# Designing a nanobody against HybF

The target is the hydrogenase nickel incorporation protein HybF from unclassified Actinomycetota.

Target sequence: MHEIGITQGIIDRAREAAVQNGAERITEVHIVITPVADFTEDALQMFFTMLTEDDDLFRGAVLHADHRPVAATCQECGDEFSVEAPGPTCPKCGSFNVRLDPEAPMVQLTDVIIDEG

Starting nanobody, numbered sequentially along the chain: QVQLVESGGGPVEAGGSLRLSCAASGRTSSIKAMAWFRQAPGKEREFLSVLYWRDGSTSIADSVKGRFTMSRDPAKITVYLQMNGLKPEDTAVYYCAAARKIIVGGLYTPRVFDDWGQGTQVTVSS

Predicted structure:
């Protein structure tokens, strides 16, 4: 499942940032999730818990997800709009033929809160 | 907890320069990064630049790269935004922000910053 790999990548980047800043603990990991993701926040939460449960650096850490809209273009009428949920339709013409911003991430780590001891 | 005061804004002619300052006070030892944002009328706050306090490194938005430079005075908890080649579209309220968390990746939204100044107006006339 690619969710495990995505979640592990988030954990690895959070660890790198925390260690570089002298952290004894990570208390919060904050991510953005977008409608490009084909998985749920609940899946990321489950894998975060599983992958960190025996990791002292992440003991008690909370994963916070902020859901961000993505820019989209209707391929039928050319309208540009913002998508907040998977499976969008064009608000102008009703078409299902919508292109989401190809540069938009599924998930992105934004910040880490640490305890330096 | 952290108080931020911007200064140095004002009117300037197109092509001109301004240097904005932001002085931090209060619990400044908790600051991990400081940033500049701006907000033009009717627009959302736009990220301009961030400075990481640990090593003084900076990142700057592509829209102002080459014209704007962020720096700091490490003896004071103060950051600067040098703005050169100003254009009428740079007219906005400029905000200083501070983060008490470690920012990772390139997504610098307002929500990752914990403390904000009141802003300083920059008006660029043609």
């Amino acid at each position: 499942m690619h969710e495990i790999g995505i979640t592990q990548g988030i954990i690895d980047r959070a660890r790198e940032a925390a260690v570089q800043n002298g952290a004894e603990r990570i208390t919060e990991v904050h991510i953005v999730i977008t409608p490009v993701a084909d998985f749920t926040e609940d899946a990321l939460q489950m894998f975060f818990t599983m992958l960190t449960e025996d990791d002292d650096l992440f003991r008690g850490a909370v994963l916070h997800a902020d859901h961000r809209p993505v820019a989209a273009t209707c391929q039928e009428c050319g309208d540009e709009f913002s998508v907040e949920a998977p499976g969008p339709t064009c608000p102008k013409c009703g078409s299902f033929n919508v292109r989401l911003d190809p540069e938009a991430p599924m998930v992105q780590l934004t910040d880490v809160i640490i305890d330096e001891g | 907890q952290v108080q931020l005061v911007e200064s140095g804004g004002g009117p300037v002619e197109a092509g001109g320069s301004l240097r904005l300052s932001c002085a931090a006070s209060g619990r400044t030892s908790s600051i991990k990064a400081m940033a500049w944002f701006r907000q033009a009328p009717g627009k959302e706050r736009e990220f301009l630049s961030v400075l990481y306090w640990r090593d003084g490194s900076t990142s700057i938005a592509d829209s102002v790269k080459g014209r704007f430079t962020m720096s700091r005075d490490p003896a004071k908890i103060t950051v600067y935004l040098q703005m050169n080649g100003l254009k009428p579209e740079d007219t906005a309220v400029y905000y200083c922000a501070a983060a008490r968390k470690i920012i990772v990746g390139g997504l610098y939204t307002p929500r990752v910053f914990d403390d904000w100044g009141q802003g300083t107006q920059v008006t660029v006339s043609s």

All structures and binding outcomes here are computed predictions rather than measurements.

## Trial 1: Leu107Phe

The Leu107Phe variant has lower predicted affinity than the running best, which is the starting design. Leu107, in the binder's CDR3, rests against Thr110 on a target strand. The aromatic ring may fit less easily there, but the variant cannot be placed reliably enough to tell. Leucine stays.

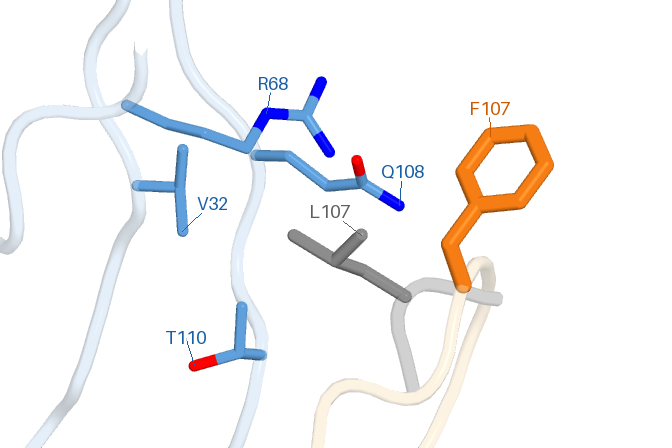
Leu107Phe is laid onto the earlier design's pose near target Val32, Arg68, Gln108 and Thr110, with the old side chain gray, the new one orange and target residues blue. In every panel, a dashed line is a polar contact in that particular model; only those that persist from model to model count as bonds in the text.

## Trial 2: Arg111Pro

For Arg111Pro, the prediction is much weaker binding. Arg111 in CDR3 lies against target Asp66 and forms a salt bridge with it. Proline removes the charge and restricts the backbone, and either could matter. The model finds no dependable arrangement for the complex, and the mutation is dropped.

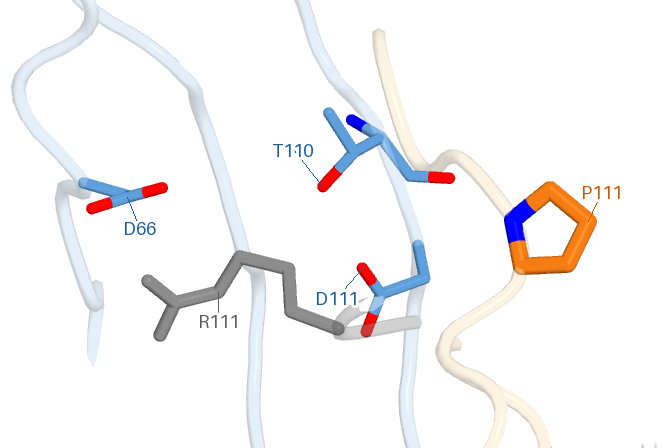
Arg111Pro is laid onto the earlier design's pose near target Asp66, Thr110 and Asp111.

## Trial 3: Arg54Tyr/Val104Tyr

As a result of Arg54Tyr/Val104Tyr, predicted affinity decreases. Arg54 in CDR2 touches Gln20 and Asn21 on a target helix. Val104 in CDR3 sits against target Leu109 and makes a backbone hydrogen bond with target Thr110. A bulky ring could disturb either site, but the variant's placement is uncertain and neither mutation can be blamed alone. Both are discarded.

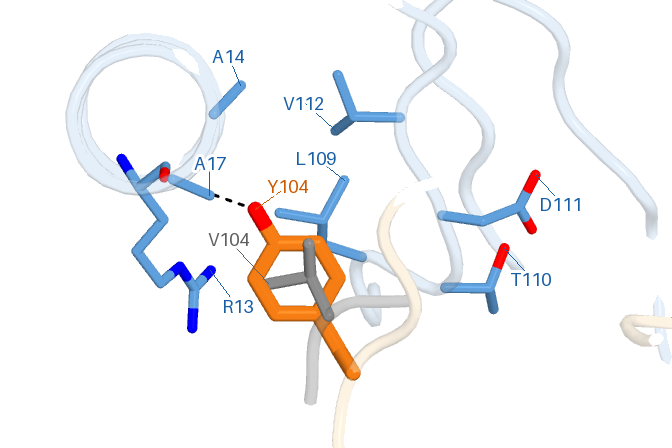
Val104Tyr is shown with target Arg13, Ala14, Ala17 and Leu109 through Val112.

## Trial 4: Arg54Ile

The binder bearing Arg54Ile is predicted to perform like the running best. The shorter isoleucine only grazes target Gln20 and Asn21, where arginine makes fuller contact. This suggests that neither the charge nor the reach of residue 54 contributes much. With nothing gained, arginine is retained.

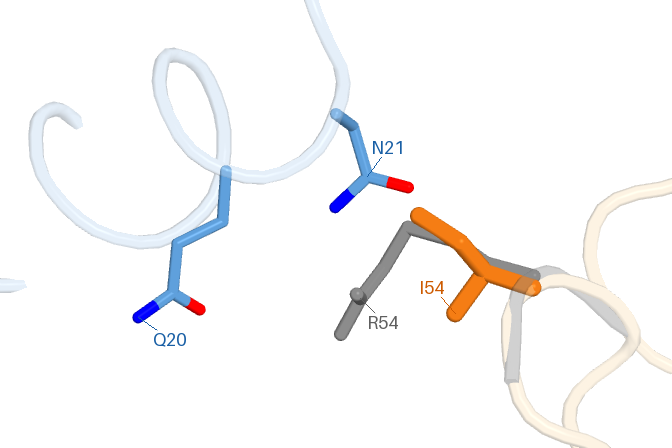
Arg54Ile is shown with target Gln20 and Asn21.

## Trial 5: Val104Ser

The Val104Ser variant falls far below the running best in predicted affinity, and its position on the target is unresolved. Serine could in principle keep the backbone bond to target Thr110, but it lacks valine's branched, nonpolar surface for meeting target Leu109. Valine also favors an extended backbone, so it probably supports both packing and strand pairing. It remains in place.

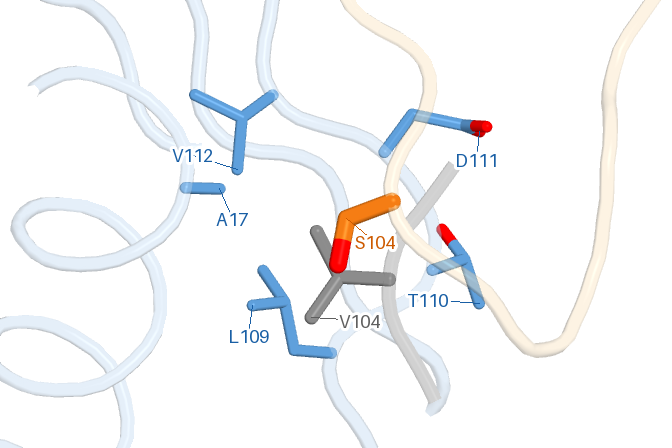
Val104Ser is shown with target Ala17 and Leu109 through Val112.

## Trial 6: Gly105Asp/Leu107Thr

For Gly105Asp/Leu107Thr, the computed verdict is no real difference. Gly105 in CDR3 brushes target Gln108 and Leu109, and aspartate adds only a glancing contact with target Arg13. The new Thr107 keeps the contact with target Thr110 and adds a hydrogen bond to target Gln108. The two mutations may each be neutral or may offset one another. Neither is carried forward.

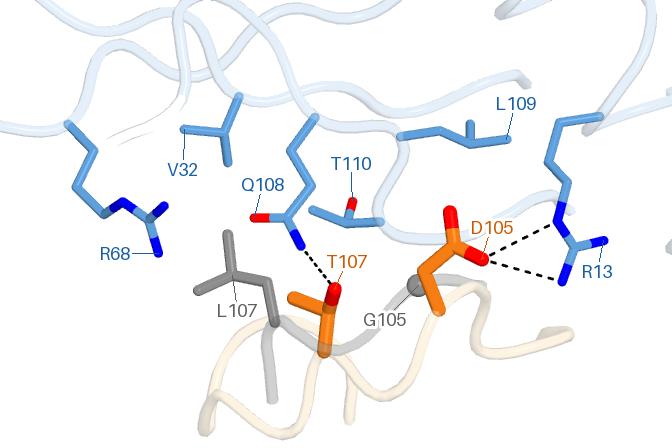
Gly105Asp/Leu107Thr is shown with target Arg13, Val32, Arg68, Gln108, Leu109 and Thr110.

## Trial 7: Gly106Asn

With Gly106Asn, predicted affinity holds. Gly106 in CDR3 has no persistent target contact, whereas asparagine hydrogen-bonds to target Gln108. Binder Val104 also gains contact with target Asp111, and binder Gly105 gains a backbone bond to target Thr110. New polar bonds may do little more than replace bonds to water, which could explain why they bring no benefit. Glycine stays.

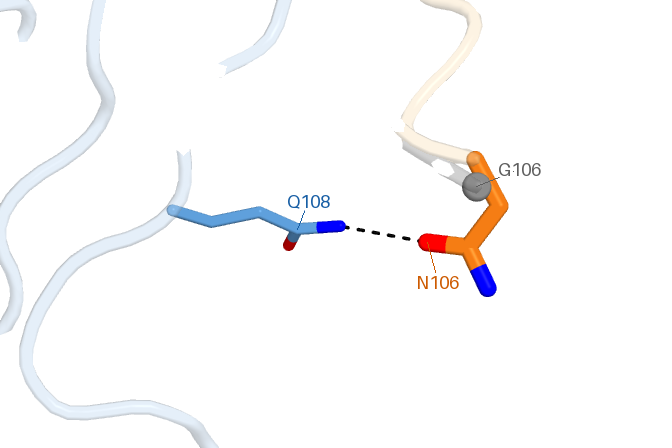
Gly106Asn is shown with target Gln108.

## Trial 8: Lys32Asn

The binder bearing Lys32Asn is predicted to underperform the running best by a wide margin. Lys32 in CDR1 forms a salt bridge with Glu116 on a target loop. Asparagine is shorter and neutral, so it cannot replace that pairing. The complex is not modelled reliably, but losing the bridge is a plausible cause. Lysine is kept.

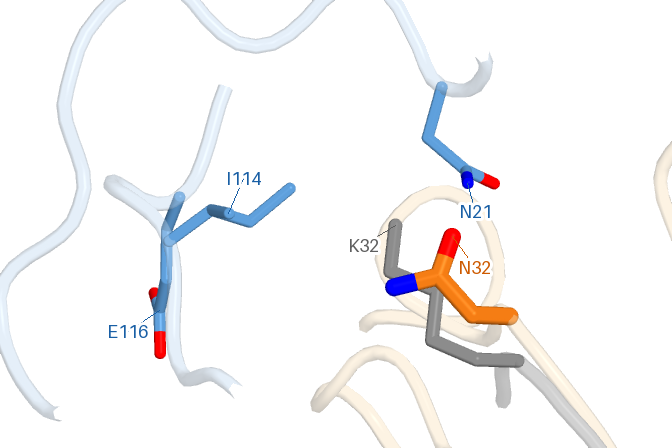
Lys32Asn is shown with target Asn21, Ile114 and Glu116.

## Trial 9: Thr109Tyr

The Thr109Tyr variant has higher predicted affinity than the running best. Thr109 in CDR3 makes no lasting contact, while tyrosine reaches target Val32 and Arg68. Its broad ring suits both a nonpolar valine and the long side chain of an arginine. Binder Val112 also comes to rest against target Asp111. The added contact surface probably explains the gain, and this variant becomes the running best.

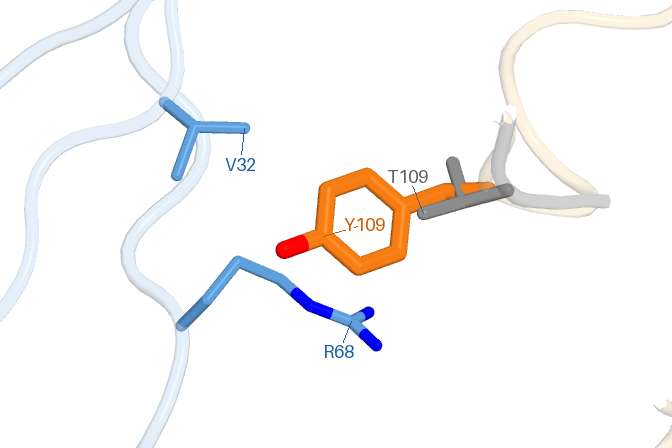
Thr109Tyr is shown with target Val32 and Arg68.

## Trial 10: Lys32Leu

For Lys32Leu, the prediction is weaker binding. Leucine loses the salt bridge with target Glu116 and finds no stable contact in exchange. A polar and a nonpolar replacement have now both lowered predicted affinity, which points to lysine's positive charge and reach as the useful features. The running best is unchanged.

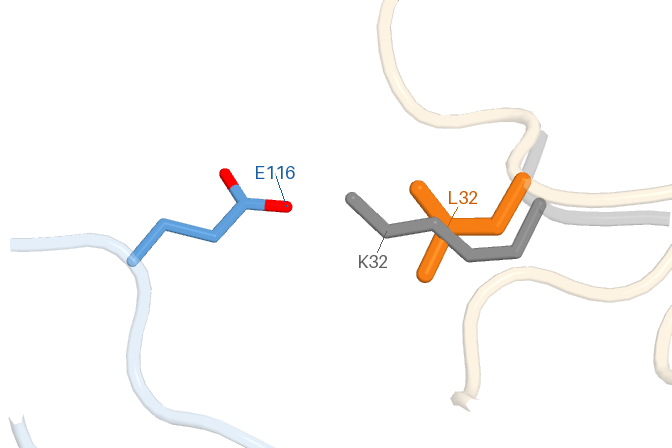
Lys32Leu is shown with target Glu116.

## Trial 11: Arg111Glu

After Arg111Glu, predicted affinity stays about level. The charge reversal trades a salt bridge with target Asp66 for one with target Arg68, while binder Lys101 loses its bridge to target Asp111. This patch of the target apparently offers a partner for either charge. Proline's poor showing in trial 2 may therefore reflect backbone restriction or the absence of any charged partner. Arginine stays.

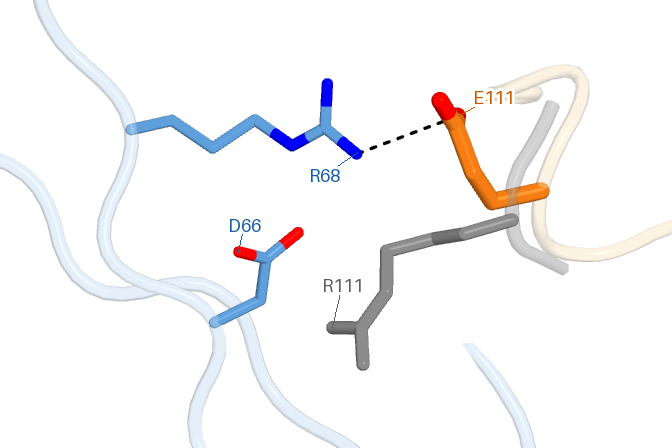
Arg111Glu is shown with target Asp66 and Arg68.

## Trial 12: Lys101Arg

The binder bearing Lys101Arg is predicted to outperform the running best. Lys101 in CDR3 lies against target Asp111 and forms a salt bridge with it. Arginine preserves both interactions and also reaches Ile113 on the same target strand. Its longer side chain and flat, charged tip seem to serve both residues, although binder Arg111 loses some packing against target Asp66. The mutation joins Tyr109 in the new running best.

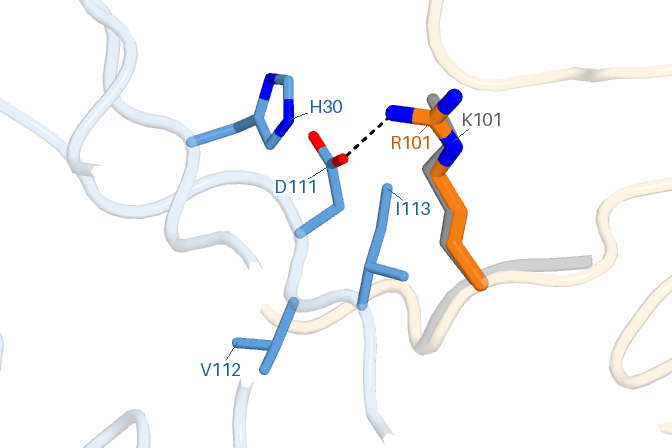
Lys101Arg is shown with target His30, Asp111, Val112 and Ile113.

## Trial 13: Tyr109Lys/Val112Met

The Tyr109Lys/Val112Met variant exceeds the running best in predicted affinity. Lys109 gives up tyrosine's contacts with target Val32 and Arg68 and holds none of its own. Also in the binder's CDR3, Met112 lies against target Thr110, whereas valine touches target Asp111. Binder Val104 gains packing against target Thr110, and binder Leu107 loses contact with target Gln108.

Closer packing around target Thr110 may outweigh the losses, but neither mutation is tested alone, so neither can take the credit. Both are carried forward, showing that the tyrosine is dispensable in this combination.

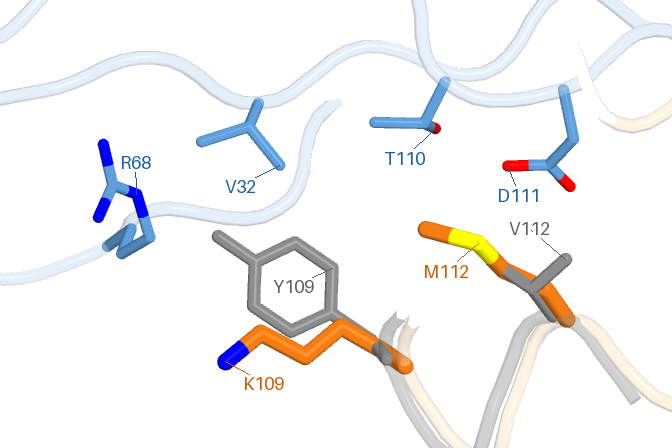
Tyr109Lys/Val112Met is shown with target Val32, Arg68, Thr110 and Asp111.

## Trial 14: Ile102Tyr

For Ile102Tyr, the computed verdict is much worse. Ile102 in CDR3 nestles between the target's helix, at Ala17 and Asn21, and its strand, at Ile114, while making a backbone hydrogen bond with target Val112. Tyrosine keeps all of these interactions except the one with Ala17. The size of the drop suggests that this space suits a compact, branched side chain far better than a long ring. Isoleucine is retained.

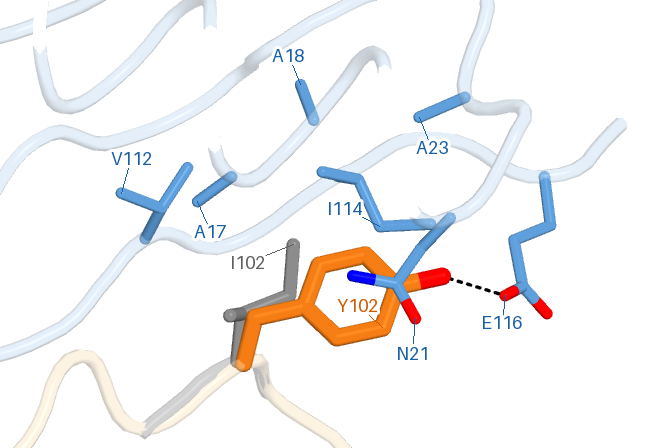
Ile102Tyr is shown with target Ala17, Ala18, Asn21, Val112 and Ile114.

## Trial 15: Arg101His

As a result of Arg101His, predicted affinity falls sharply. Histidine still touches target Asp111 and Ile113 and adds target Val112, and binder Val104 gains contact with target Asp111. However, the salt bridge to that aspartate becomes a simple hydrogen bond. Histidine is shorter and mostly uncharged at neutral pH, and the extra packing apparently cannot compensate. Arginine stays.

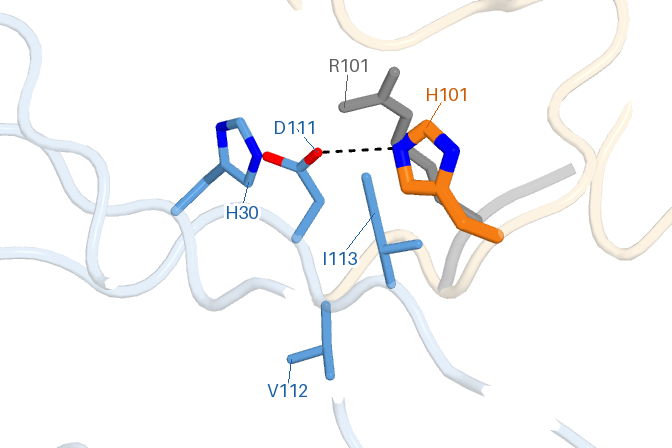
Arg101His is shown with target His30, Asp111, Val112 and Ile113.

## The final design

The best design overall comes from trial 13 and differs from the start by Lys101Arg/Thr109Lys/Val112Met. Its interface is modelled with confidence, and its predicted binding is far better than that of the starting nanobody.

Final sequence: QVQLVESGGGPVEAGGSLRLSCAASGRTSSIKAMAWFRQAPGKEREFLSVLYWRDGSTSIADSVKGRFTMSRDPAKITVYLQMNGLKPEDTAVYYCAAARRIIVGGLYKPRMFDDWGQGTQVTVSS

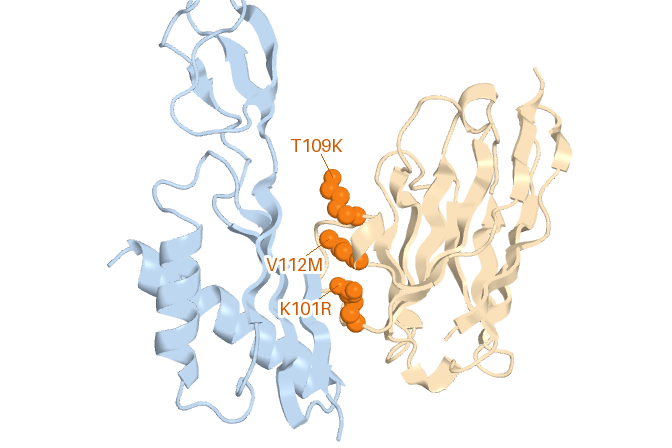
The whole final complex is shown with the target pale blue, the binder pale orange and the side chains that differ from the start as orange spheres.

## What HybF wants from a binder

The predictions favor a CDR3 that pairs with the target strand through backbone hydrogen bonds, from binder Ile102 to target Val112 and from binder Val104 to target Thr110. Compact, branched, nonpolar side chains appear to suit both binder positions. Binder Leu107 and Met112 add packing around target Thr110, with Leu107 also reaching target Val32.

They also favor long, positively charged side chains at binder positions 32 and 101. Lys32 pairs with target Glu116, and Arg101 pairs with target Asp111 while touching target Ile113. Binder Arg111 bridges to target Asp66 and Asp111 and hydrogen-bonds to target His30 in the final model, although glutamate serves about as well in an earlier design.

Binder positions 54, 105 and 106 appear more permissive, and extra hydrogen bonds to target Gln108 bring no predicted gain. Tyrosine helps at binder position 109, but the best design does without it. The predictions argue against uncharged replacements at binder positions 32 and 101, aromatic rings at 102 and 107, serine at 104 and proline at 111.